# Side-chain replacements in an antibody Fv against a Phnomibacter monooxygenase

The target is an antibiotic biosynthesis monooxygenase from Phnomibacter, or possibly one domain of it.

Target sequence: MQPLTRVVKLTLMPEHIEAFRQIFQEHKQHIAAFEGCLELNAYQDNQEPHVFFTISRWSHTQALDNYRYSEFFKLLWSRVKPMFAAKAVAHSMTVV

Starting Fv, with heavy chain (HC) and light chain (LC) each numbered sequentially: VH: DVQLQESGPSLVKPSQTLSLTCSVTGDSIENDKWSWIRKFPGNRLEYMGYVGGDEDTNYNPSLKSRISITRDTSKNQYYLDLNSVTTEDTATYYCANSGLSYWGQGTLVTVSA VL: DIVLTQSPATLSVTPGNSVSLSCRASQSIIILLHWYQQKSHESPRLLIKFASELNSGIPSRFSGSGSGTDFTLSINSVETEDFGMYFCQQRYDVNFTFGGGTKLEIK

A model of the two together, with the target as the first chain:
Amino acid sequence: MQPLTRVVKLTLMPEHIEAFRQIFQEHKQHIAAFEGCLELNAYQDNQEPHVFFTISRWSHTQALDNYRYSEFFKLLWSRVKPMFAAKAVAHSMTVV
Amino acid sequence: DVQLQESGPSLVKPSQTLSLTCSVTGDSIENDKWSWIRKFPGNRLEYMGYVGGDEDTNYNPSLKSRISITRDTSKNQYYLDLNSVTTEDTATYYCANSGLSYWGQGTLVTVSA
Amino acid sequence: DIVLTQSPATLSVTPGNSVSLSCRASQSIIILLHWYQQKSHESPRLLIKFASELNSGIPSRFSGSGSGTDFTLSINSVETEDFGMYFCQQRYDVNFTFGGGTKLEIK
């Protein structure tokens, strides 16, 4: 098994910035409690405050997929997707 | 398949430290976070806390300063230390992964003079 | 602490009949509730994740429903191997808590 890093760029409508922060703070521990989630943080761009990056580390691809296809993820995504000003962009990456 | 097995003493005297080991096979302990749970007489389950990497630990507030959960990645083991035990700490102790989807078989620890 | 109240405490059923077990949370936990089975001399077995998601290897006669504060575990056509204790567990707070359990026994 090979660990991976997942980066998701989220571009929010400016009026949703604080709501997104609150949703992430509410659910950070719920996501981090999934089997194989090793690290999870969200970052706000210093120059574009409506742009956020979530960076998570997973023990292997199946662990990430178990989260992404869970009923919990479906619920969470339904709350945040309406806040986006642009389509979310995601990359799954391996350490070199 | 992940397998967990608890080991340690079955009898501990009041005021001593209860120390248990969980041996994990089938996966590296670096690939998850690891929990201790206990079951009291009368079928009450209590989550005790977990250990992960980078000082990622969390303890049940009811156990506060009495509990320590640590890990040793070179041995693929993690540990429970519960200080100053009383007879109320008599329980079956289980180790489990973060999802509580893999459990050890459990070990009964009796606290008695 | 988030208190989970399970009812009934004991449920007697003839094999082949269907049953429902209740778990009520002291506050909304959204869908962050798991169900476990524990038979005598065995470790707990995860049945249902996140209120309704069947865990791998669990028979389809088990199902879960609910959100917020009221949750139900259903067993369609109870089999003899299903008798034992059933616990709900919340994952909303990092300090996980369990319900007091429902004993499922043969009538």

All structures and binding outcomes described here are computational predictions, and none comes from an assay.

## Trial 1: LC F50W

The LC F50W variant has higher predicted affinity than the starting design. The phenylalanine in CDR-L2 lies against target F34 and F72, and tryptophan keeps the same partners. Its broader ring probably covers this aromatic patch more fully. The replacement is carried forward.

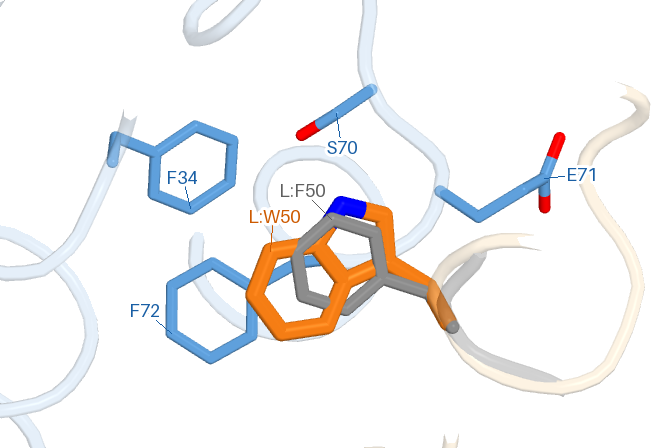
LC F50W beside target F34, S70, E71 and F72, with the old side chain gray, the new one orange and target residues blue. The close-ups each come from a single predicted structure, whose polar contacts are dashed; the text counts only contacts that most of the models share.

## Trial 2: HC N31Y

Predicted binding after HC N31Y is worse than that of the best design so far. The asparagine in CDR-H1 rests on target S59 and hydrogen bonds to it through the backbone. Tyrosine still touches S59 and reaches target P3, but the hydrogen bond disappears, perhaps because the bulky ring displaces the loop.

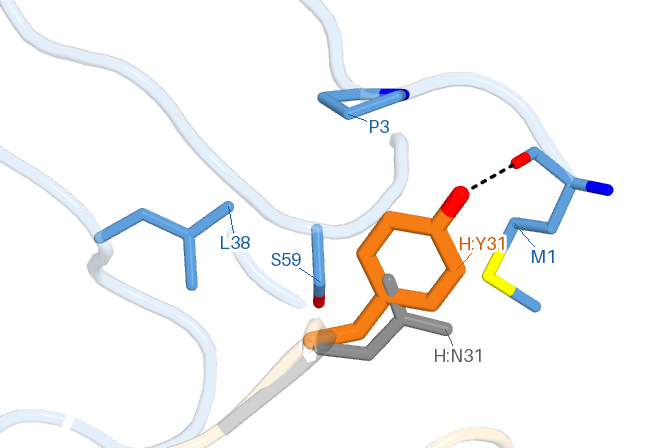
HC N31Y with target M1, P3, L38 and S59.

## Trial 3: HC S98K

After HC S98K, the modelled interface is much less stable. The serine in CDR-H3 only grazes target A33, F34 and E35. Lysine settles against A33 alone, while HC K33 gains contact with target L38. The new positive charge forms no salt bridge with E35, so it may be partly shielded from water without compensation.

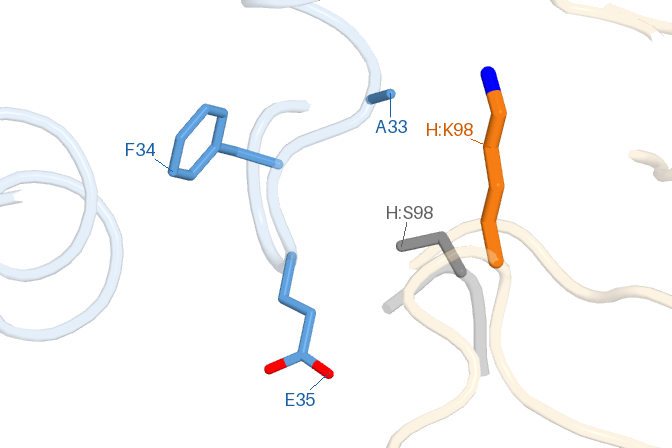
HC S98K with target A33, F34 and E35.

## Trial 4: LC Y92F

With LC Y92F in place, binding is expected to be far weaker than for the best design so far. The tyrosine in CDR-L3 lies against target H30 and makes backbone hydrogen bonds with target Q29 and H30. The variant cannot be placed reliably on the target. Phenylalanine lacks only the hydroxyl, which suggests that this group matters, although these contacts do not show why.

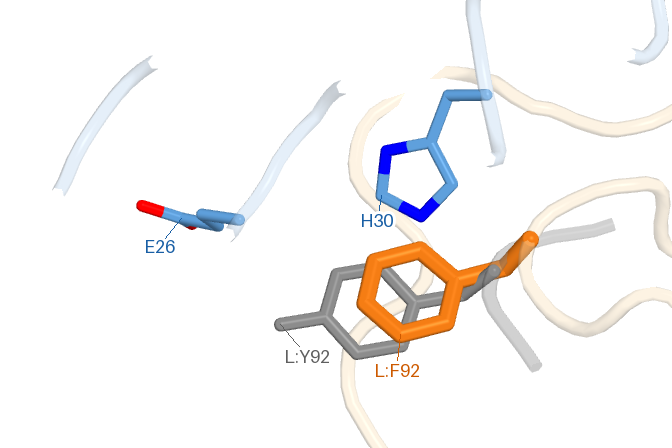
LC Y92F with target E26 and H30.

## Trial 5: LC L32F

Against the best design so far, LC L32F loses heavily on predicted affinity. The leucine in CDR-L1 fits against target H30 and F72, whereas phenylalanine yields no dependable binding arrangement. A larger, rigid ring may be too much for the space beside these target rings.

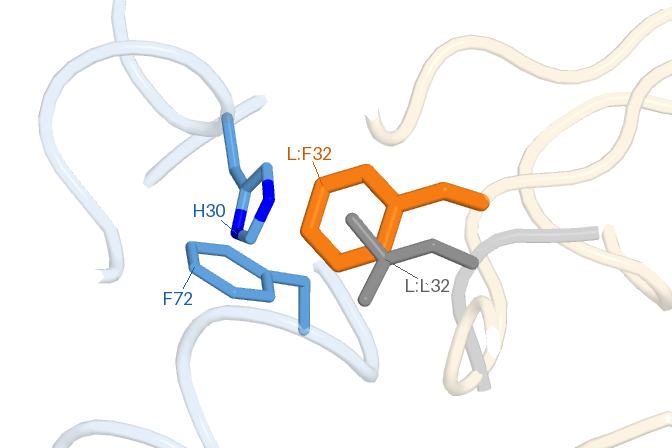
LC L32F with target H30 and F72.

## Trial 6: HC S98H

The HC S98H variant has lower computed affinity than the best design so far, though the loss is smaller than with lysine. Histidine exchanges the serine's faint contacts with target A33, F34 and E35 for firmer contact with A33 alone. A polar ring seems a poor partner for the alanine's methyl group.

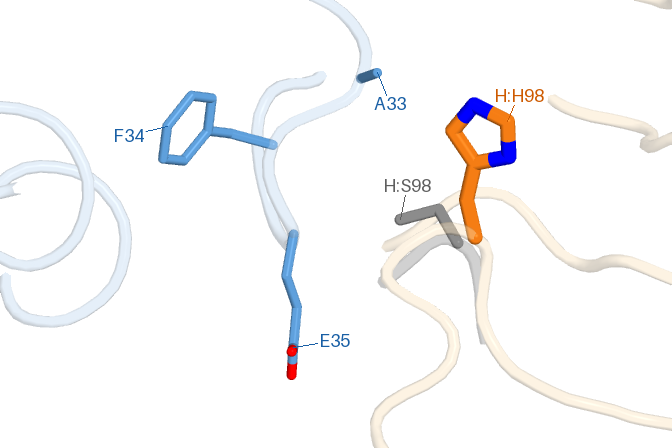
HC S98H with target A33, F34 and E35.

## Trial 7: LC L32G

Predicted binding after LC L32G is far worse than that of the best design so far. Glycine removes the side chain that meets target H30 and F72, and the complex has no well-defined arrangement. Since phenylalanine also fares badly, the site appears to need a side chain close to leucine in size and shape.

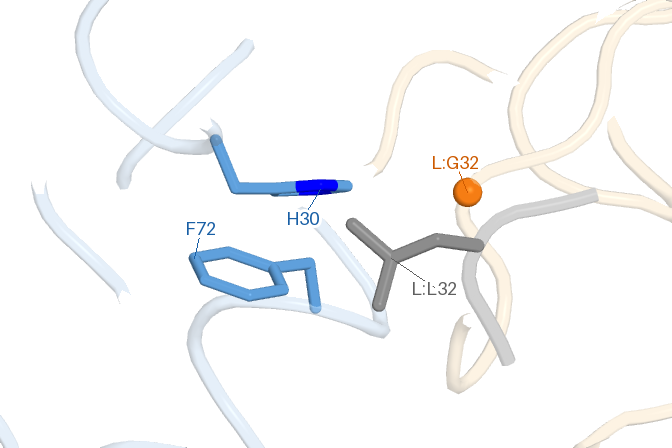
LC L32G with target H30 and F72.

## Trial 8: HC K33G

The interface after HC K33G is predicted to be much less stable. The lysine in CDR-H1 donates a hydrogen bond to the backbone of target A32, near the end of a helix, where exposed carbonyls suit a positive group. With glycine, the position of the Fv becomes uncertain. Both the lost bond and a more flexible loop could contribute.

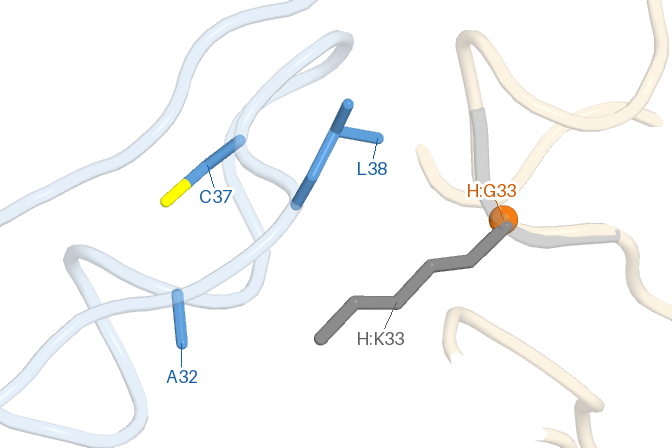
HC K33G laid onto the earlier design's pose, with target A32, C37 and L38.

## Trial 9: HC S101P

With HC S101P in place, modelled binding is far weaker than for the best design so far. The serine in CDR-H3 hydrogen bonds to target E35, and the variant finds no convincing placement. Proline has neither a hydroxyl nor a backbone NH to offer the carboxylate, and its ring may also distort the loop.

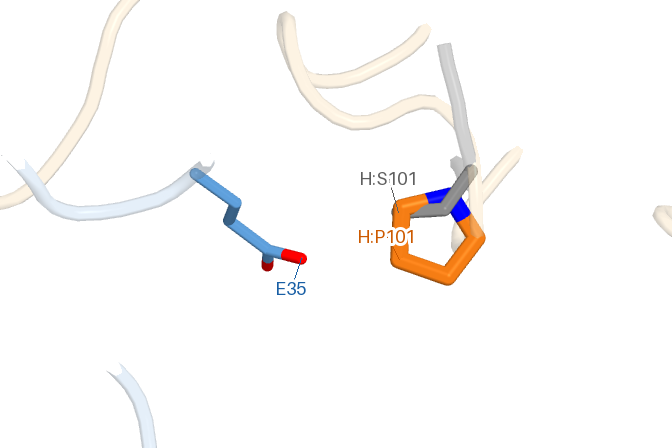
HC S101P with target E35.

## Trial 10: HC N31Q

Against the best design so far, HC N31Q roughly ties on predicted affinity. Glutamine preserves both the asparagine's close contact with target S59 and the backbone hydrogen bond that tyrosine loses. The position seems to tolerate either amide, and asparagine is retained.

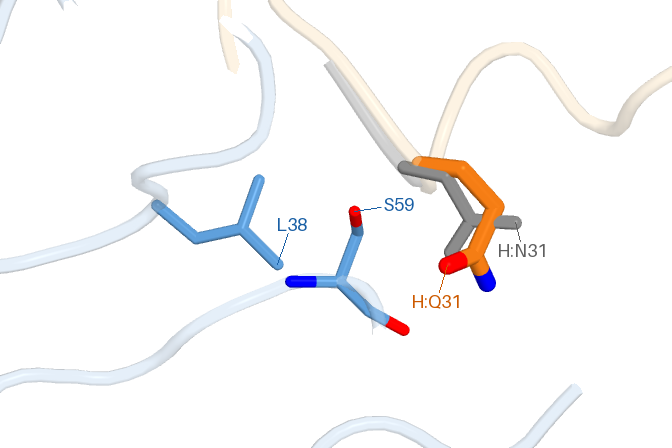
HC N31Q with target L38 and S59.

## Trial 11: HC N97L

The HC N97L variant shows increased predicted affinity over the best design so far. The asparagine in CDR-H3 hydrogen bonds to target E35, whereas leucine simply rests against it. At the same time, the backbones of HC G99, L100 and S101 gain hydrogen bonds to E35, and LC R91 loses its bond to the backbone of target A33.

Leucine probably favors a loop shape that turns its backbone NH groups toward the carboxylate. A nonpolar residue can thus help at a charged site when its neighbors supply the polar partners. The replacement joins LC F50W in the best design so far.

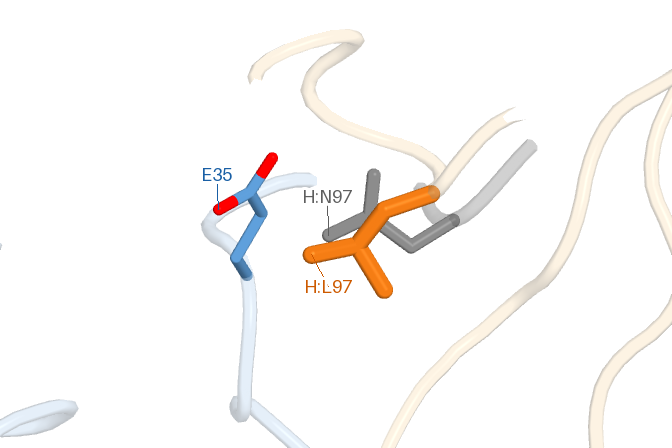
HC N97L with target E35.

## Trial 12: HC L100V

Binding after HC L100V is predicted to be worse than that of the best design so far. The leucine's backbone hydrogen bond to target E35 gives way to a marginal contact, possibly because valine, branched close to the backbone, alters the turn of CDR-H3.

HC S98 gains contact with E35, but CDR-H1 is disturbed. HC N31 moves from target S59 to L38, HC D32 no longer rests on E35, and HC K33 loses its bond to target A32.

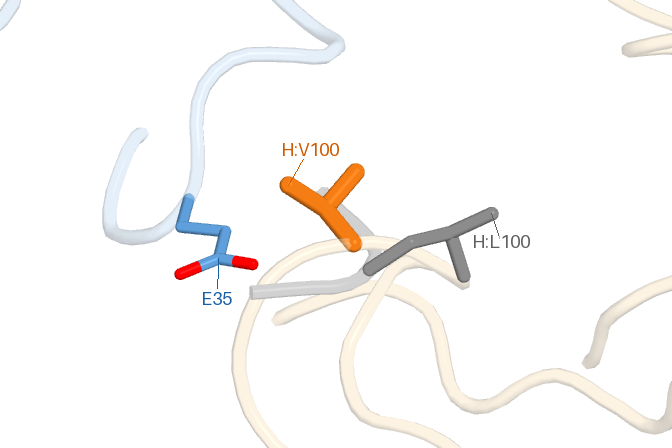
HC L100V with target E35.

## Trial 13: LC R91G

After LC R91G, the computed interface is much less stable. The arginine in CDR-L3 now only brushes target H30 and A33, and glycine keeps a faint contact with A33, so the direct contacts hardly explain the loss.

Larger changes occur elsewhere. HC D32 gives up its contact with target E35 and its bond to the backbone of target G36, and LC E53 loses its bond to the backbone of target E71. New contacts join HC N31, D32 and K33 to target P3, S59 and C37, respectively. The arginine may therefore help hold the binding loops of both chains in position.

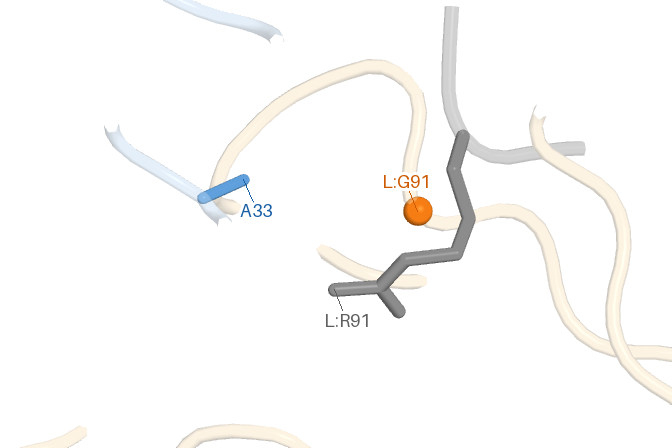
LC R91G with target A33.

## Trial 14: HC S101G

With HC S101G in place, binding is expected to be far weaker than for the best design so far. The serine now bonds to target E35 through both side chain and backbone, and the glycine variant cannot be positioned with any certainty. Unlike proline, glycine keeps a backbone NH. The loss they share is the hydroxyl, which points to its importance, though either could also change the loop's shape.

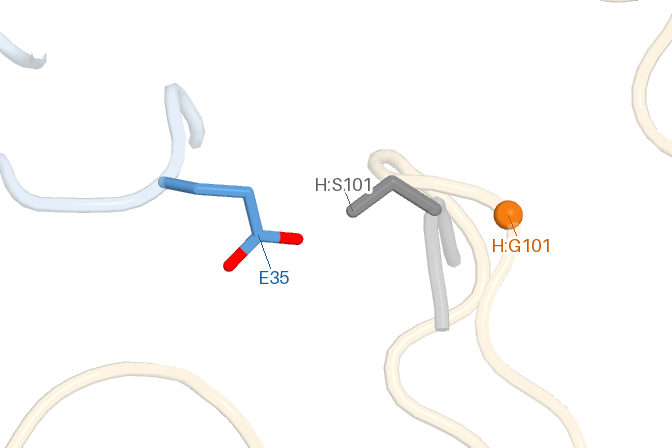
HC S101G with target E35.

## Trial 15: LC L32D

Against the best design so far, LC L32D loses by a wide margin on predicted affinity. No reliable complex emerges when aspartate replaces the leucine beside target H30 and F72. A short, charged side chain probably fills this largely nonpolar site poorly and is costly to remove from water.

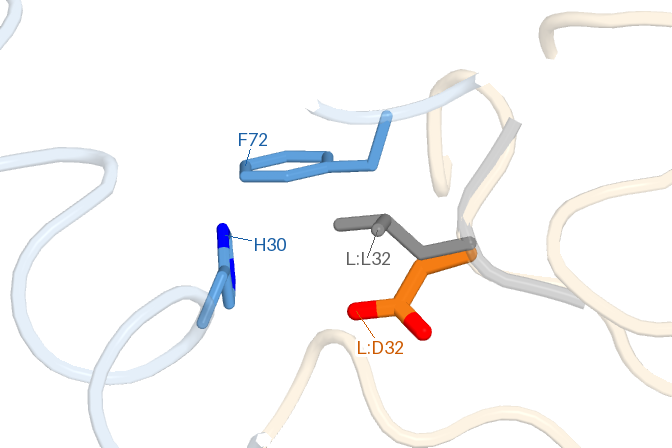
LC L32D laid onto the earlier design's pose, with target H30 and F72.

## Trial 16: HC G99L

The HC G99L variant has decreased modelled affinity relative to the best design so far. Leucine gains contact with target A33 and F34, but the backbone hydrogen bonds from HC positions 99 and 100 to target E35 are lost. HC K33 also releases target A32, and HC N31 shifts from target S59 to L38. Glycine likely permits a tight turn around E35 that is worth more than the added nonpolar contact.

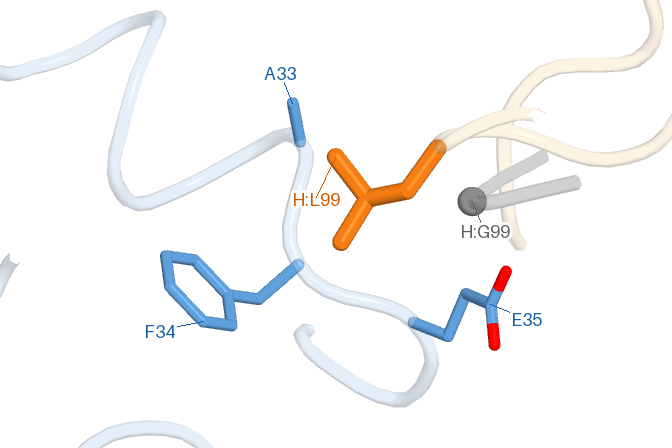
HC G99L with target A33, F34 and E35.

## Trial 17: HC S98I

Predicted binding after HC S98I is better than that of the best design so far. Where serine only skims target A33 and E35, isoleucine sits firmly against both, and LC Y92 gains contact with target E26. Its compact, nonpolar side chain seems to suit the alanine's methyl group and the glutamate's methylenes. Lysine and histidine reach only A33, although their trials precede HC N97L. The replacement is carried forward.

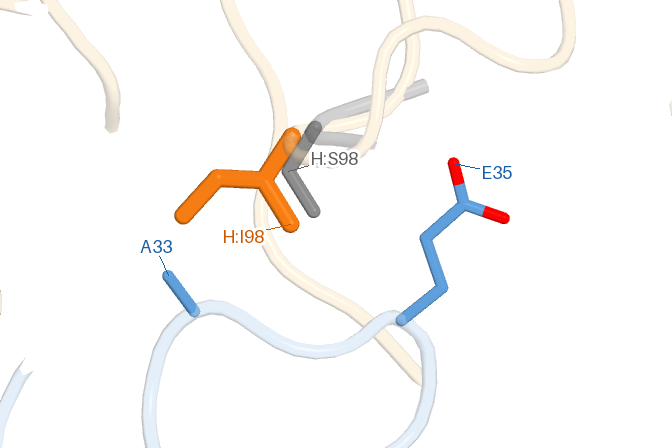
HC S98I with target A33 and E35.

## Trial 18: HC I98L

The interface after HC I98L is predicted to be less stable. Leucine keeps the isoleucine's contact with target A33 but not with E35, and HC G99 loses its backbone hydrogen bond to E35. Because the side chains are isomers, the difference probably lies in shape, with isoleucine's branch near the backbone fitting the site better.

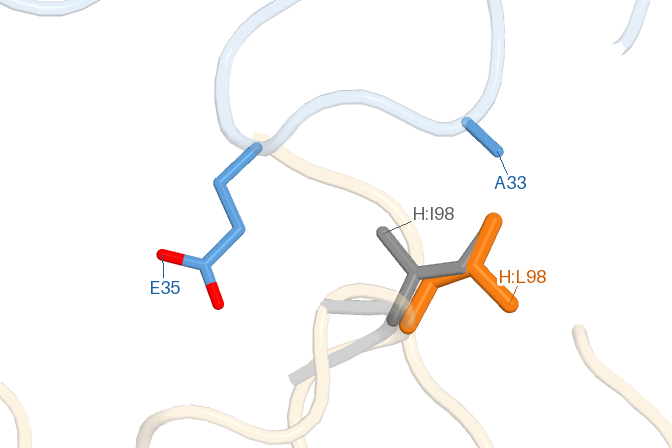
HC I98L with target A33 and E35.

## The design with LC F50W, HC N97L and HC S98I

The best design overall combines these replacements. It is predicted to bind far better than the starting design, and its interface is modelled with confidence.

Final sequence: VH: DVQLQESGPSLVKPSQTLSLTCSVTGDSIENDKWSWIRKFPGNRLEYMGYVGGDEDTNYNPSLKSRISITRDTSKNQYYLDLNSVTTEDTATYYCALIGLSYWGQGTLVTVSA VL: DIVLTQSPATLSVTPGNSVSLSCRASQSIIILLHWYQQKSHESPRLLIKWASELNSGIPSRFSGSGSGTDFTLSINSVETEDFGMYFCQQRYDVNFTFGGGTKLEIK

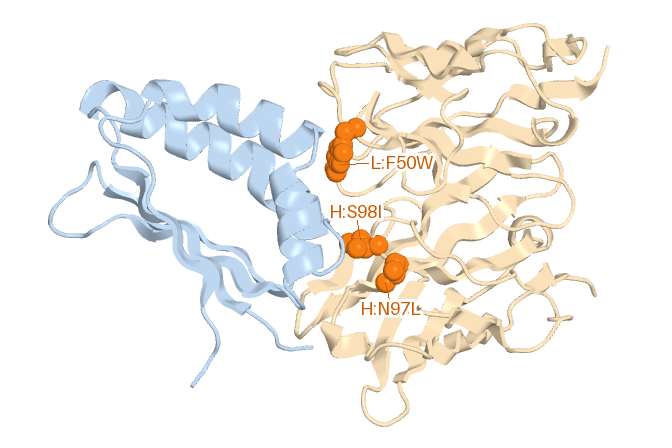
The final complex, with the target pale blue, the binder pale orange and the side chains that differ from the start as orange spheres.

## What the target wants from a binder

At target E35, the predictions favor a CDR-H3 loop that offers backbone hydrogen bonds from HC G99, L100 and S101, together with the serine's hydroxyl. Nonpolar HC L97 and I98 flank the glutamate, with I98 also covering target A33. Nearby, the predictions favor lysine at HC 33 for the backbone of target A32, and either asparagine or glutamine at HC 31 for target S59.

On the light chain, they favor closely fitted nonpolar side chains: tryptophan at LC 50 against target F34 and F72, and leucine at LC 32 against target H30 and F72. Tyrosine is preferred at LC 92, where in the final complex it rests on target H30 and hydrogen bonds to target E26, a plausible role for its hydroxyl. LC R91 is worth keeping despite little direct contact. LC I30, I31, E53 and V94 also touch the target but remain untested.

The predictions disfavor a larger, absent or charged side chain at LC 32, tyrosine at HC 31, and lysine, histidine or leucine at HC 98. They also disfavor changes at HC 99 to 101 that break the hydrogen bonds to target E35, even when these add nonpolar contact.